User: The target is bacterial shikimate kinase.

Target sequence: MSRVLITGMSGTGKSTALEKLGERGYRVVDTDSEKWSHWVFLPDGSTDWVWREEAIIKLLTEHQQGTLFVAGCKSNQGKFYNLFDHVVLLSAPASVILPRIASRENNTYGKSPEERDCILRNLAEIEPLLRVTATTEIDASAPIDEVVRQLENLAKHYRRVY

Starting nanobody, with each chain numbered sequentially: QVQLQESGGGLVQPGGSLRLSCAASGFTFSFYPMSWVRQAPGEGREWVSAIMSEDGKKYYADSVKGRFTIARDNVKNTLYLLMDSLKSDDTAVYYCARPIYRGYFNRLFLIWGQGTQVTVSS

Structure prediction before any mutation:
């Protein structure tokens, strides 16, 4: 039994890796949906899209058999790291991420100058924070099937995240 | 393409009222919190009001509490700001806005429209 978080910036292939893991028969949960995430209001007048904490606790504590892969990158995810056996950062440089985002057909995020600035800022400011707390980092510039193979191999070796 | 189009601004005397509208297209309007942000000449942008998507809860900056009312119509994909008891300090370009992305940095980046000018002349 293993619980694996797949995290990383937009354009690193989290959703694609998760889809391929699902095709291989693993239990997969993409948290970027209203079932798992919601908007919260912050005191500075801003909003954030974060995990529904009760839903995530229930998912992780009720998982009993096999490997569970969870994909997400939310500002409150760190509260739950002790419930995962692995926290995996998918990382890639901007030179890899930006072309991938530009070529996606069904997702327009990252195609405007403003959205590209957001991606570059997230890479500079957030990816280092994820790296410090991740248990494993996988080079997402590798072919997707290689990334998936590394995730599978990792899931065979259970450990707690602190 | 995400588009936000503000309207309803104008010139009004102190104590007057205006209703701003924001027509949204290119995304599922009901999935996003919506905000009003304003910018006075020579100043940075100031958050004015927000309305949440899931529960419809409304929030106001202290400077506008009791005078402004935010509302949304998810059938017409339209955001509103009813402004009462207008003051000269309310003179600004008003933008409707939504978060640009779901993640850590939503509070840092907004998508907004072209804006609508509100002028309160004394």
């Amino acid at each position: 039994m293993s619980r694996v978080l797949i995290t990383g910036m937009s354009g690193t292939g989290k959703s694609t890796a998760l889809e391929k893991l699902g095709e291989r028969g693993y239990r997969v949960v993409d948290t970027d949906s209203e079932k798992w995430s919601h908007w919260v209001f912050l005191p500075d007048g801003s909003t954030d899209w974060v995990w529904r904490e009760e839903a995530i606790i229930k998912l992780l504590t009720e998982h009993q058999q096999g490997t569970l892969f969870v994909a997400g990158c939310k500002s409150n995810q760190g509260k739950f790291y002790n419930l995962f056996d692995h926290v995996v950062l998918l990382s890639a440089p901007a030179s890899v991420i930006l072309p991938r985002i530009a070529s996606r057909e069904n997702n327009t995020y990252g195609k405007s100058p403003e959205e590209r600035d957001c991606i570059l800022r997230n890479l500079a400011e957030i990816e280092p924070l994820l790296r410090v707390t991740a248990t494993t980092e996988i080079d997402a510039s590798a072919p997707i099937d290689e990334v998936v193979r590394q995730l599978e191999n990792l899931a065979k070796h259970y450990r707690r995240v602190y | 393409q995400v588009q936000l189009q503000e309207s309803g601004g104008g010139l009004v005397q102190p104590g007057g009222s205006l209703r701003l509208s924001c027509a949204a297209s290119g995304f599922t309007f009901s999935f996003y919190p919506m905000s009003w942000v304003r910018q006075a000449p020579g100043e940075g942008r100031e958050w004015v009001s927000a309305i949440m998507s899931e529960d419809g809860k409304k929030y106001y900056a202290d400077s506008v509490k009791g005078r402004f009312t935010i509302a949304r119509d998810n059938v017409k994909n339209t955001l509103y700001l009813l402004m009462d008891s207008l003051k000269s300090d309310d003179t600004a370009v008003y933008y409707c806005a939504r978060p640009i992305y779901r993640g850590y940095f939503n509070r840092l980046f907004l998508i907004w429209g072209q804006g609508t000018q509100v002028t309160v002349s004394s």

Expert: All the structures and binding effects discussed here are computed, and none is measured.

User: What do Arg102→Tyr, Gly103→Glu and Asn106→Gly do in the binder's CDR3?

Expert: Together they are predicted to destabilize the complex. Arg102 originally rests against the target's Trp39 and Trp49, while Gly103 and Asn106 make only glancing contact. The mutant cannot be placed reliably, so its contacts are unknown. The starting design remains the baseline.

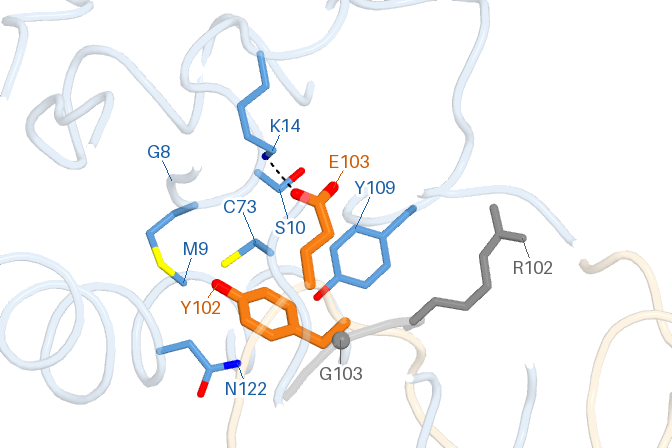
Arg102→Tyr and Gly103→Glu, with old side chains gray, new ones orange and target residues, including Ser10, Cys73 and Tyr109, blue. In every panel, a dashed line is a polar contact in that particular model; the description keeps to bonds found in a majority of the models.

User: What about Pro33→Ser in CDR1, with Phe105→Asp and Arg107→Val in CDR3?

Expert: This mutant is predicted to bind far more weakly. In the baseline, Pro33 lies against the target's Trp39 and Thr47, Phe105 meets target Ile126, and Arg107 skims the surface. No dependable pose emerges, and no single substitution can be blamed.

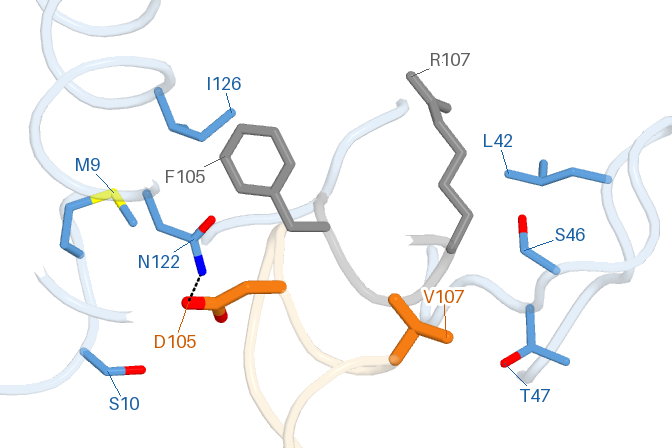
Phe105→Asp and Arg107→Val, shown with target Leu42, Ser46, Thr47 and Ile126.

User: And Tyr32→Arg in CDR1, with Tyr101→Val and Arg102→Ile in CDR3?

Expert: By the model, binding becomes much less likely. Tyr32 and Arg102 both contact target Trp39, and Tyr101 leans on target Tyr109. Replacing all three may strip away packing against these rings, though the new arrangement is uncertain.

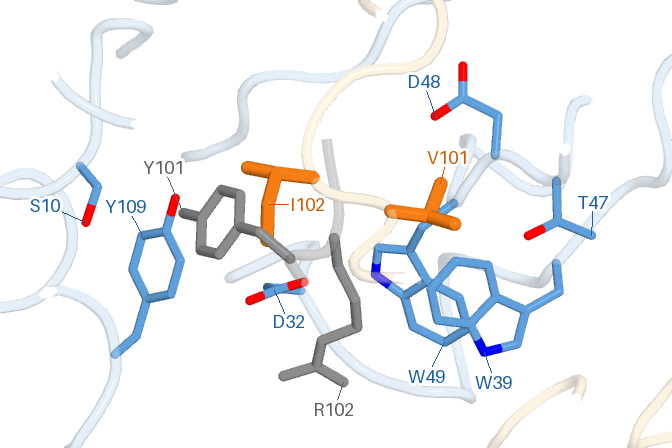
Arg102→Ile and Tyr101→Val laid onto the baseline pose, with target Trp39, Trp49 and Tyr109.

User: How do Tyr32→Asp, Tyr101→Asp and Arg107→Tyr fare?

Expert: They are predicted to be very damaging. The binder tyrosines that meet target Trp39 and Tyr109 become short, charged aspartates, which are plausibly poor partners for aromatic surfaces. Without a trustworthy pose, the part played by the new Tyr107 is unclear.

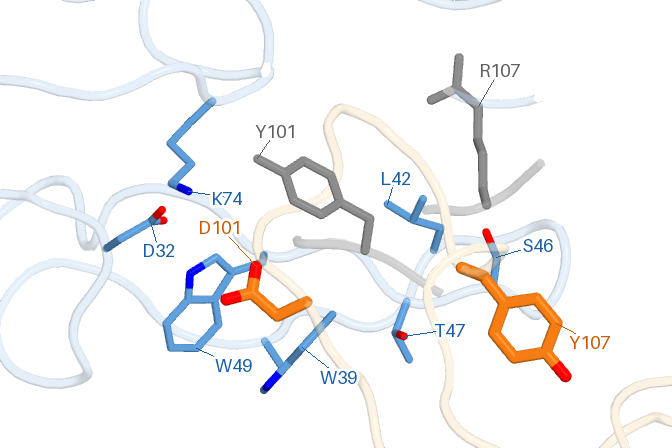
Tyr101→Asp and Arg107→Tyr, shown with target Trp39, Leu42, Ser46 and Thr47.

User: What does Gly103→Trp do alone?

Expert: It is predicted to be harmful. Gly103 only brushes the target's Asp48, Trp49 and Cys73. A bulky indole may not fit this part of the loop, but the mutant's position is too uncertain to show a clash.

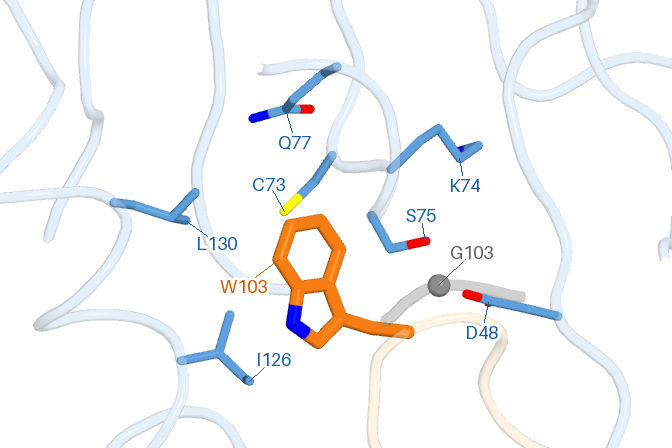
Gly103→Trp, shown with target Asp48, Cys73 and Lys74.

User: And Ser53→Gly in CDR2?

Expert: The mutant is predicted to bind more weakly. Ser53 hardly reaches target Trp39, and the glycine version has no reliable pose, so contacts do not explain the result. Glycine might loosen the loop carrying the binder's Met52 and Glu54, which both engage the target.

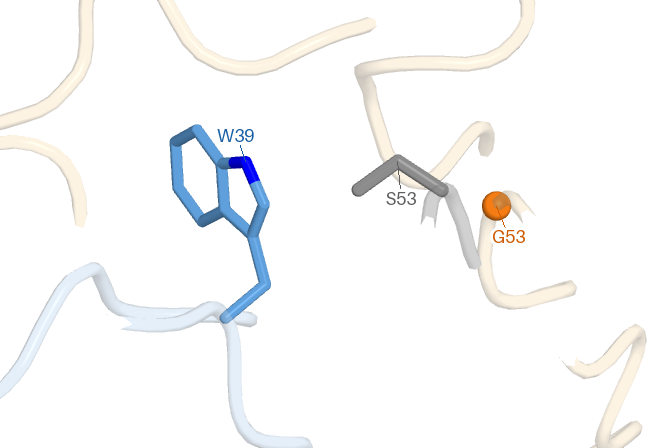
Ser53→Gly, shown with target Trp39.

User: What happens with Tyr32→Val, Ser53→Arg and, in CDR3, Phe109→Val?

Expert: The combination is predicted to destabilize the complex greatly. Tyr32 normally sits against target Trp39, and Phe109 against Cys118 and Arg121 on a target helix. Valines may be too short to reach, and arginine may crowd position 53, but the model settles on no structure that could show either.

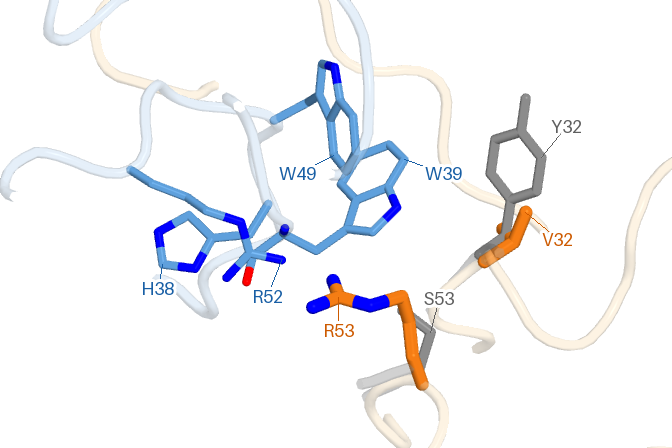
Ser53→Arg and Tyr32→Val laid onto the baseline pose, with target His38, Trp39, Trp49 and Arg52.

User: What about Arg102→Tyr by itself?

Expert: It is predicted to be damaging. Arginine lies against the target's Trp39 and Trp49, whereas the tyrosine mutant cannot be positioned with confidence. A long, flexible cation may suit these electron-rich rings better than a rigid phenol does.

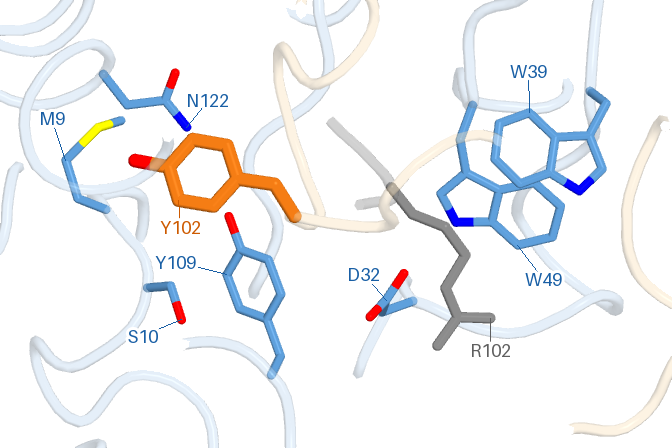
Arg102→Tyr laid onto the baseline pose, with target Asp32, Trp39 and Trp49.

User: And Gly103→Glu by itself?

Expert: It is predicted to stabilize the complex, and this mutant becomes the baseline. Where glycine made little contact, Glu103 forms a hydrogen bond through its backbone to target Lys74, although its charge sits near the likewise negative target Asp32. Binder Ile100 shifts from target Glu115 to Cys118, so the gain may come from a resettled loop. The earlier triple containing Glu103 probably suffered from its other substitutions.

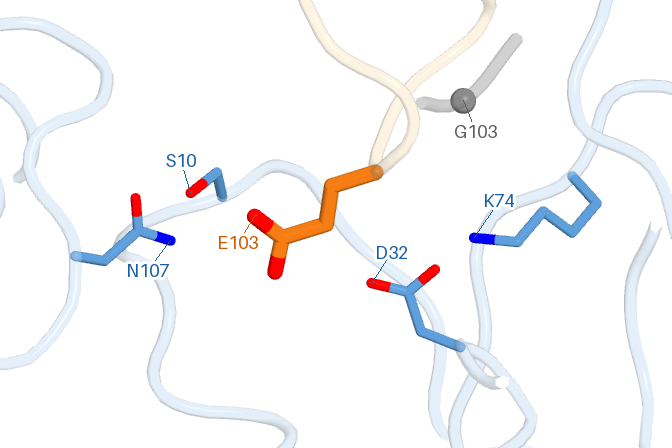
Gly103→Glu, with the old binder laid onto the new pose, among target Ser10, Asp32, Lys74 and Asn107.

User: From there, what do Ser53→Ile, Arg102→Asn and Tyr104→His do?

Expert: They make binding far less likely, by the model. In this baseline, Arg102 still contacts both target tryptophans, while Tyr104 lies against target Met9, Ser10 and Tyr109 and hydrogen-bonds to Ser10. The shorter replacements may lose these contacts, but the pose is unresolved and the three effects cannot be separated.

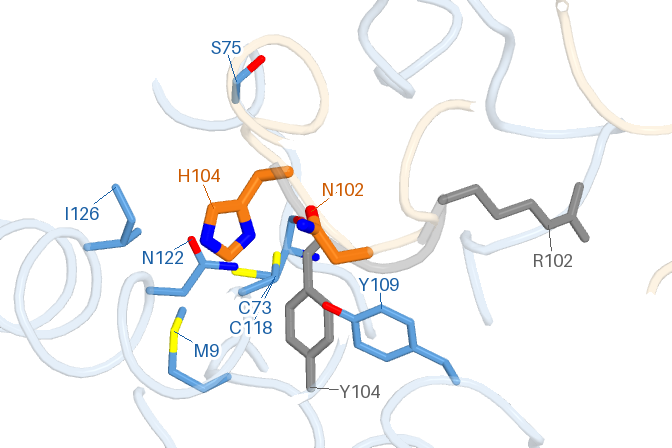
Tyr104→His and Arg102→Asn, shown with target Met9, Cys73 and Tyr109.

User: How about Tyr101→Gly, Tyr104→Arg and Phe109→Arg?

Expert: This mutant is predicted to bind more tightly, and all three substitutions join the baseline. Gly101 gives up the tyrosine's packing against target Asn107 and Tyr109 and its hydrogen bond to Asn107. Position 104 leaves the patch around target Ser10 for Cys73, and its backbone hydrogen-bonds to target Asn122. Arg109 keeps the contacts with target Cys118 and Arg121, despite sharing the latter's charge. Binder Ile100 also gains target Glu114 and Glu115. CDR3 may fit better as a whole, but no one substitution can take the credit.

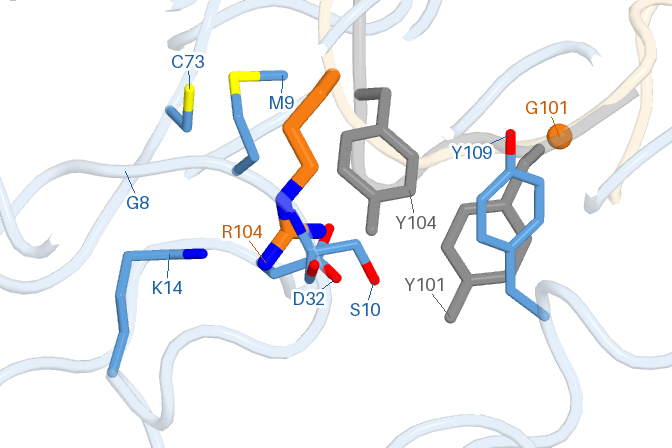
Tyr104→Arg and Tyr101→Gly, shown with target Met9, Ser10, Cys73 and Tyr109.

User: What does Leu108→Asn do in CDR3?

Expert: It is predicted to be tolerated, with essentially no change, and the baseline keeps leucine. Leucine grazes target Ser46, and asparagine grazes Asp44 and Ser46, which suggests that this position contributes little.

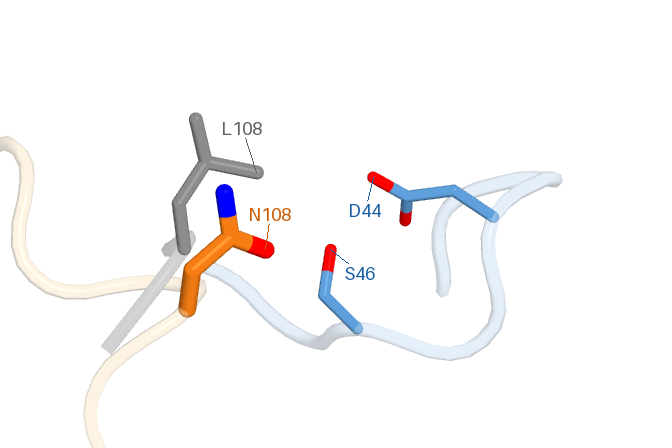
Leu108→Asn, shown with target Asp44 and Ser46.

User: And Arg102→Met, Glu103→Tyr and Arg109→Gln?

Expert: Weaker binding is predicted. Met102 keeps its packing against target Trp49 but loses the backbone hydrogen bond to it and the contact with Trp39. Tyr103 makes only light contact, whereas Glu103 in this baseline hydrogen-bonds to target Asn107 and rests on Tyr109. Binder Ile100 also loses target Cys118. These losses seem to outweigh the gains: Gln109 replaces a like-charge pairing with a hydrogen bond to target Arg121, and binder Phe31 settles against both target tryptophans.

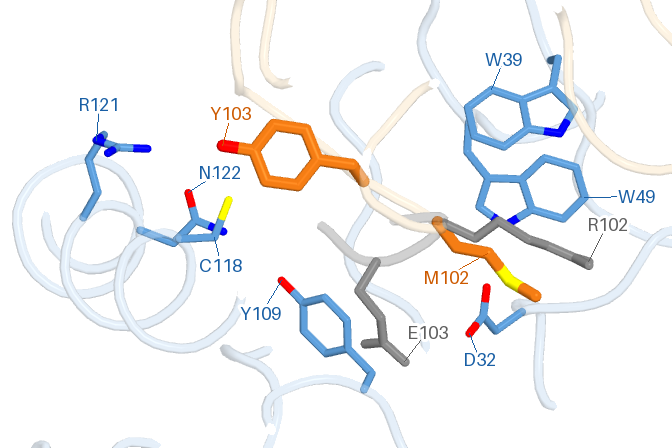
Glu103→Tyr and Arg102→Met, shown with target Trp39, Trp49 and Tyr109.

User: What about Gly101→Glu?

Expert: It is predicted to destabilize the complex. Glutamate lies against target Tyr109, which glycine scarcely reached, but the neighboring binder Ile100 loses target Glu114 and Cys118. The added side chain may draw the loop away from that helix.

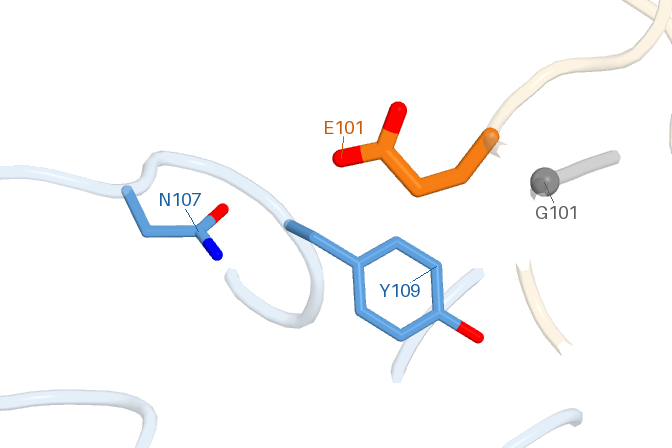
Gly101→Glu, shown with target Asn107 and Tyr109.

User: How does Tyr59→Arg in CDR2 fare?

Expert: The substitution is predicted to be harmful. Arginine still contacts target Phe41, as tyrosine did, but the binder's framework Trp47 no longer does. Tyrosine may help hold an aromatic cluster together around Phe41.

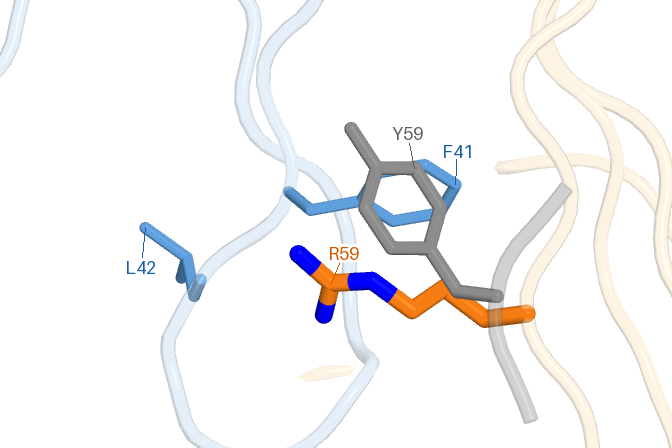
Tyr59→Arg, shown with target Phe41 and Leu42.

User: And Phe105→Gly?

Expert: This mutant is predicted to bind far more tightly and becomes the baseline. Phe105 covered target Cys73, Lys74, Ser75 and Ile126, while glycine only skims Asn122 and Ile126. Binder Arg104 now occupies the ring's former patch and hydrogen-bonds to the backbone of target Lys74, and binder Arg107 gains a hydrogen bond to target Ser46. Removing the side chain appears to give its neighbors room to settle.

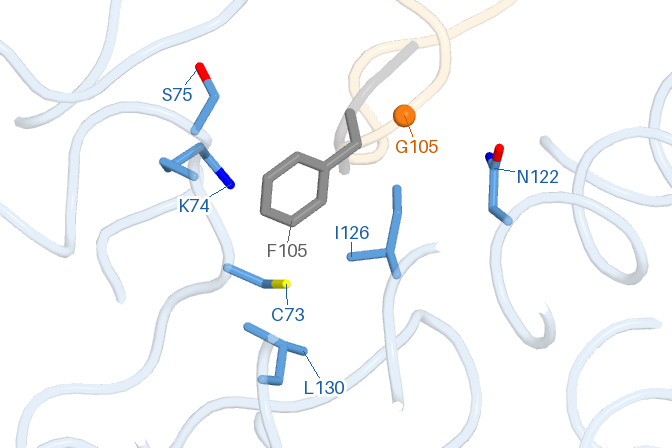
Phe105→Gly, shown with target Cys73, Lys74, Ser75 and Ile126.

User: Which design ranks highest overall?

Expert: The one carrying Tyr101→Gly, Gly103→Glu, Tyr104→Arg, Phe105→Gly and Phe109→Arg. It is predicted to bind far more tightly than the start, with a confidently modelled interface.

Its sequence: QVQLQESGGGLVQPGGSLRLSCAASGFTFSFYPMSWVRQAPGEGREWVSAIMSEDGKKYYADSVKGRFTIARDNVKNTLYLLMDSLKSDDTAVYYCARPIGRERGNRLRLIWGQGTQVTVSS

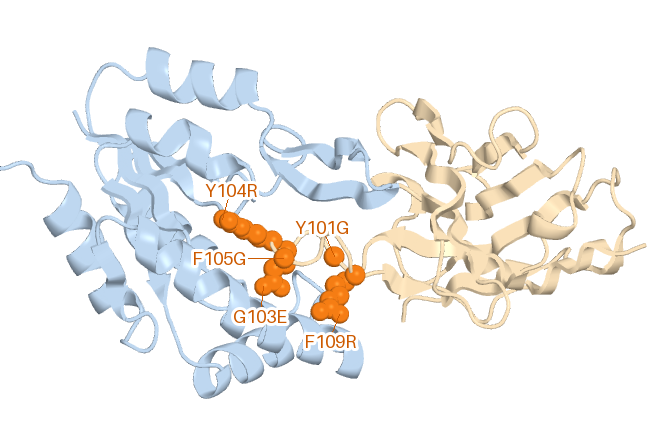
The whole final complex, with the target pale blue, the binder pale orange and side chains that differ from the start as orange spheres.

User: What does this target want from a binder?

Expert: The predictions favor aromatic and nonpolar cover for the rings on the target's strands. Binder Tyr32, Pro33, Met52 and Pro99 surround target Trp39, while binder Trp47, Ala50, Met52 and Tyr59 surround target Phe41. Binder Arg102 spans target Trp39 and Trp49 and, in the best design, forms a salt bridge with Glu34. Every mutant that replaces it ranks lower.

Elsewhere in CDR3, they favor glycines at 101 and 105 beside longer side chains that reach the target: nonpolar Ile100 against Tyr109, Glu115 and Cys118, Glu103 against Ser10 and Tyr109, and Arg104 against Cys73 to Ser75 and Ile126. Polar contacts complete the interface, with binder Glu54 pairing with target Arg52, binder Arg107 with target Asp44, and binder Asn106 hydrogen-bonding to target Tyr109 and Asn122.

On the binder, single substitutions argue against glycine at 53, arginine at 59, glutamate at 101, tyrosine at 102, tryptophan at 103 and, in this loop, phenylalanine at 105. Replacing Tyr32 or Pro33 also looks unfavorable in the predictions, though that evidence comes only from combined substitutions.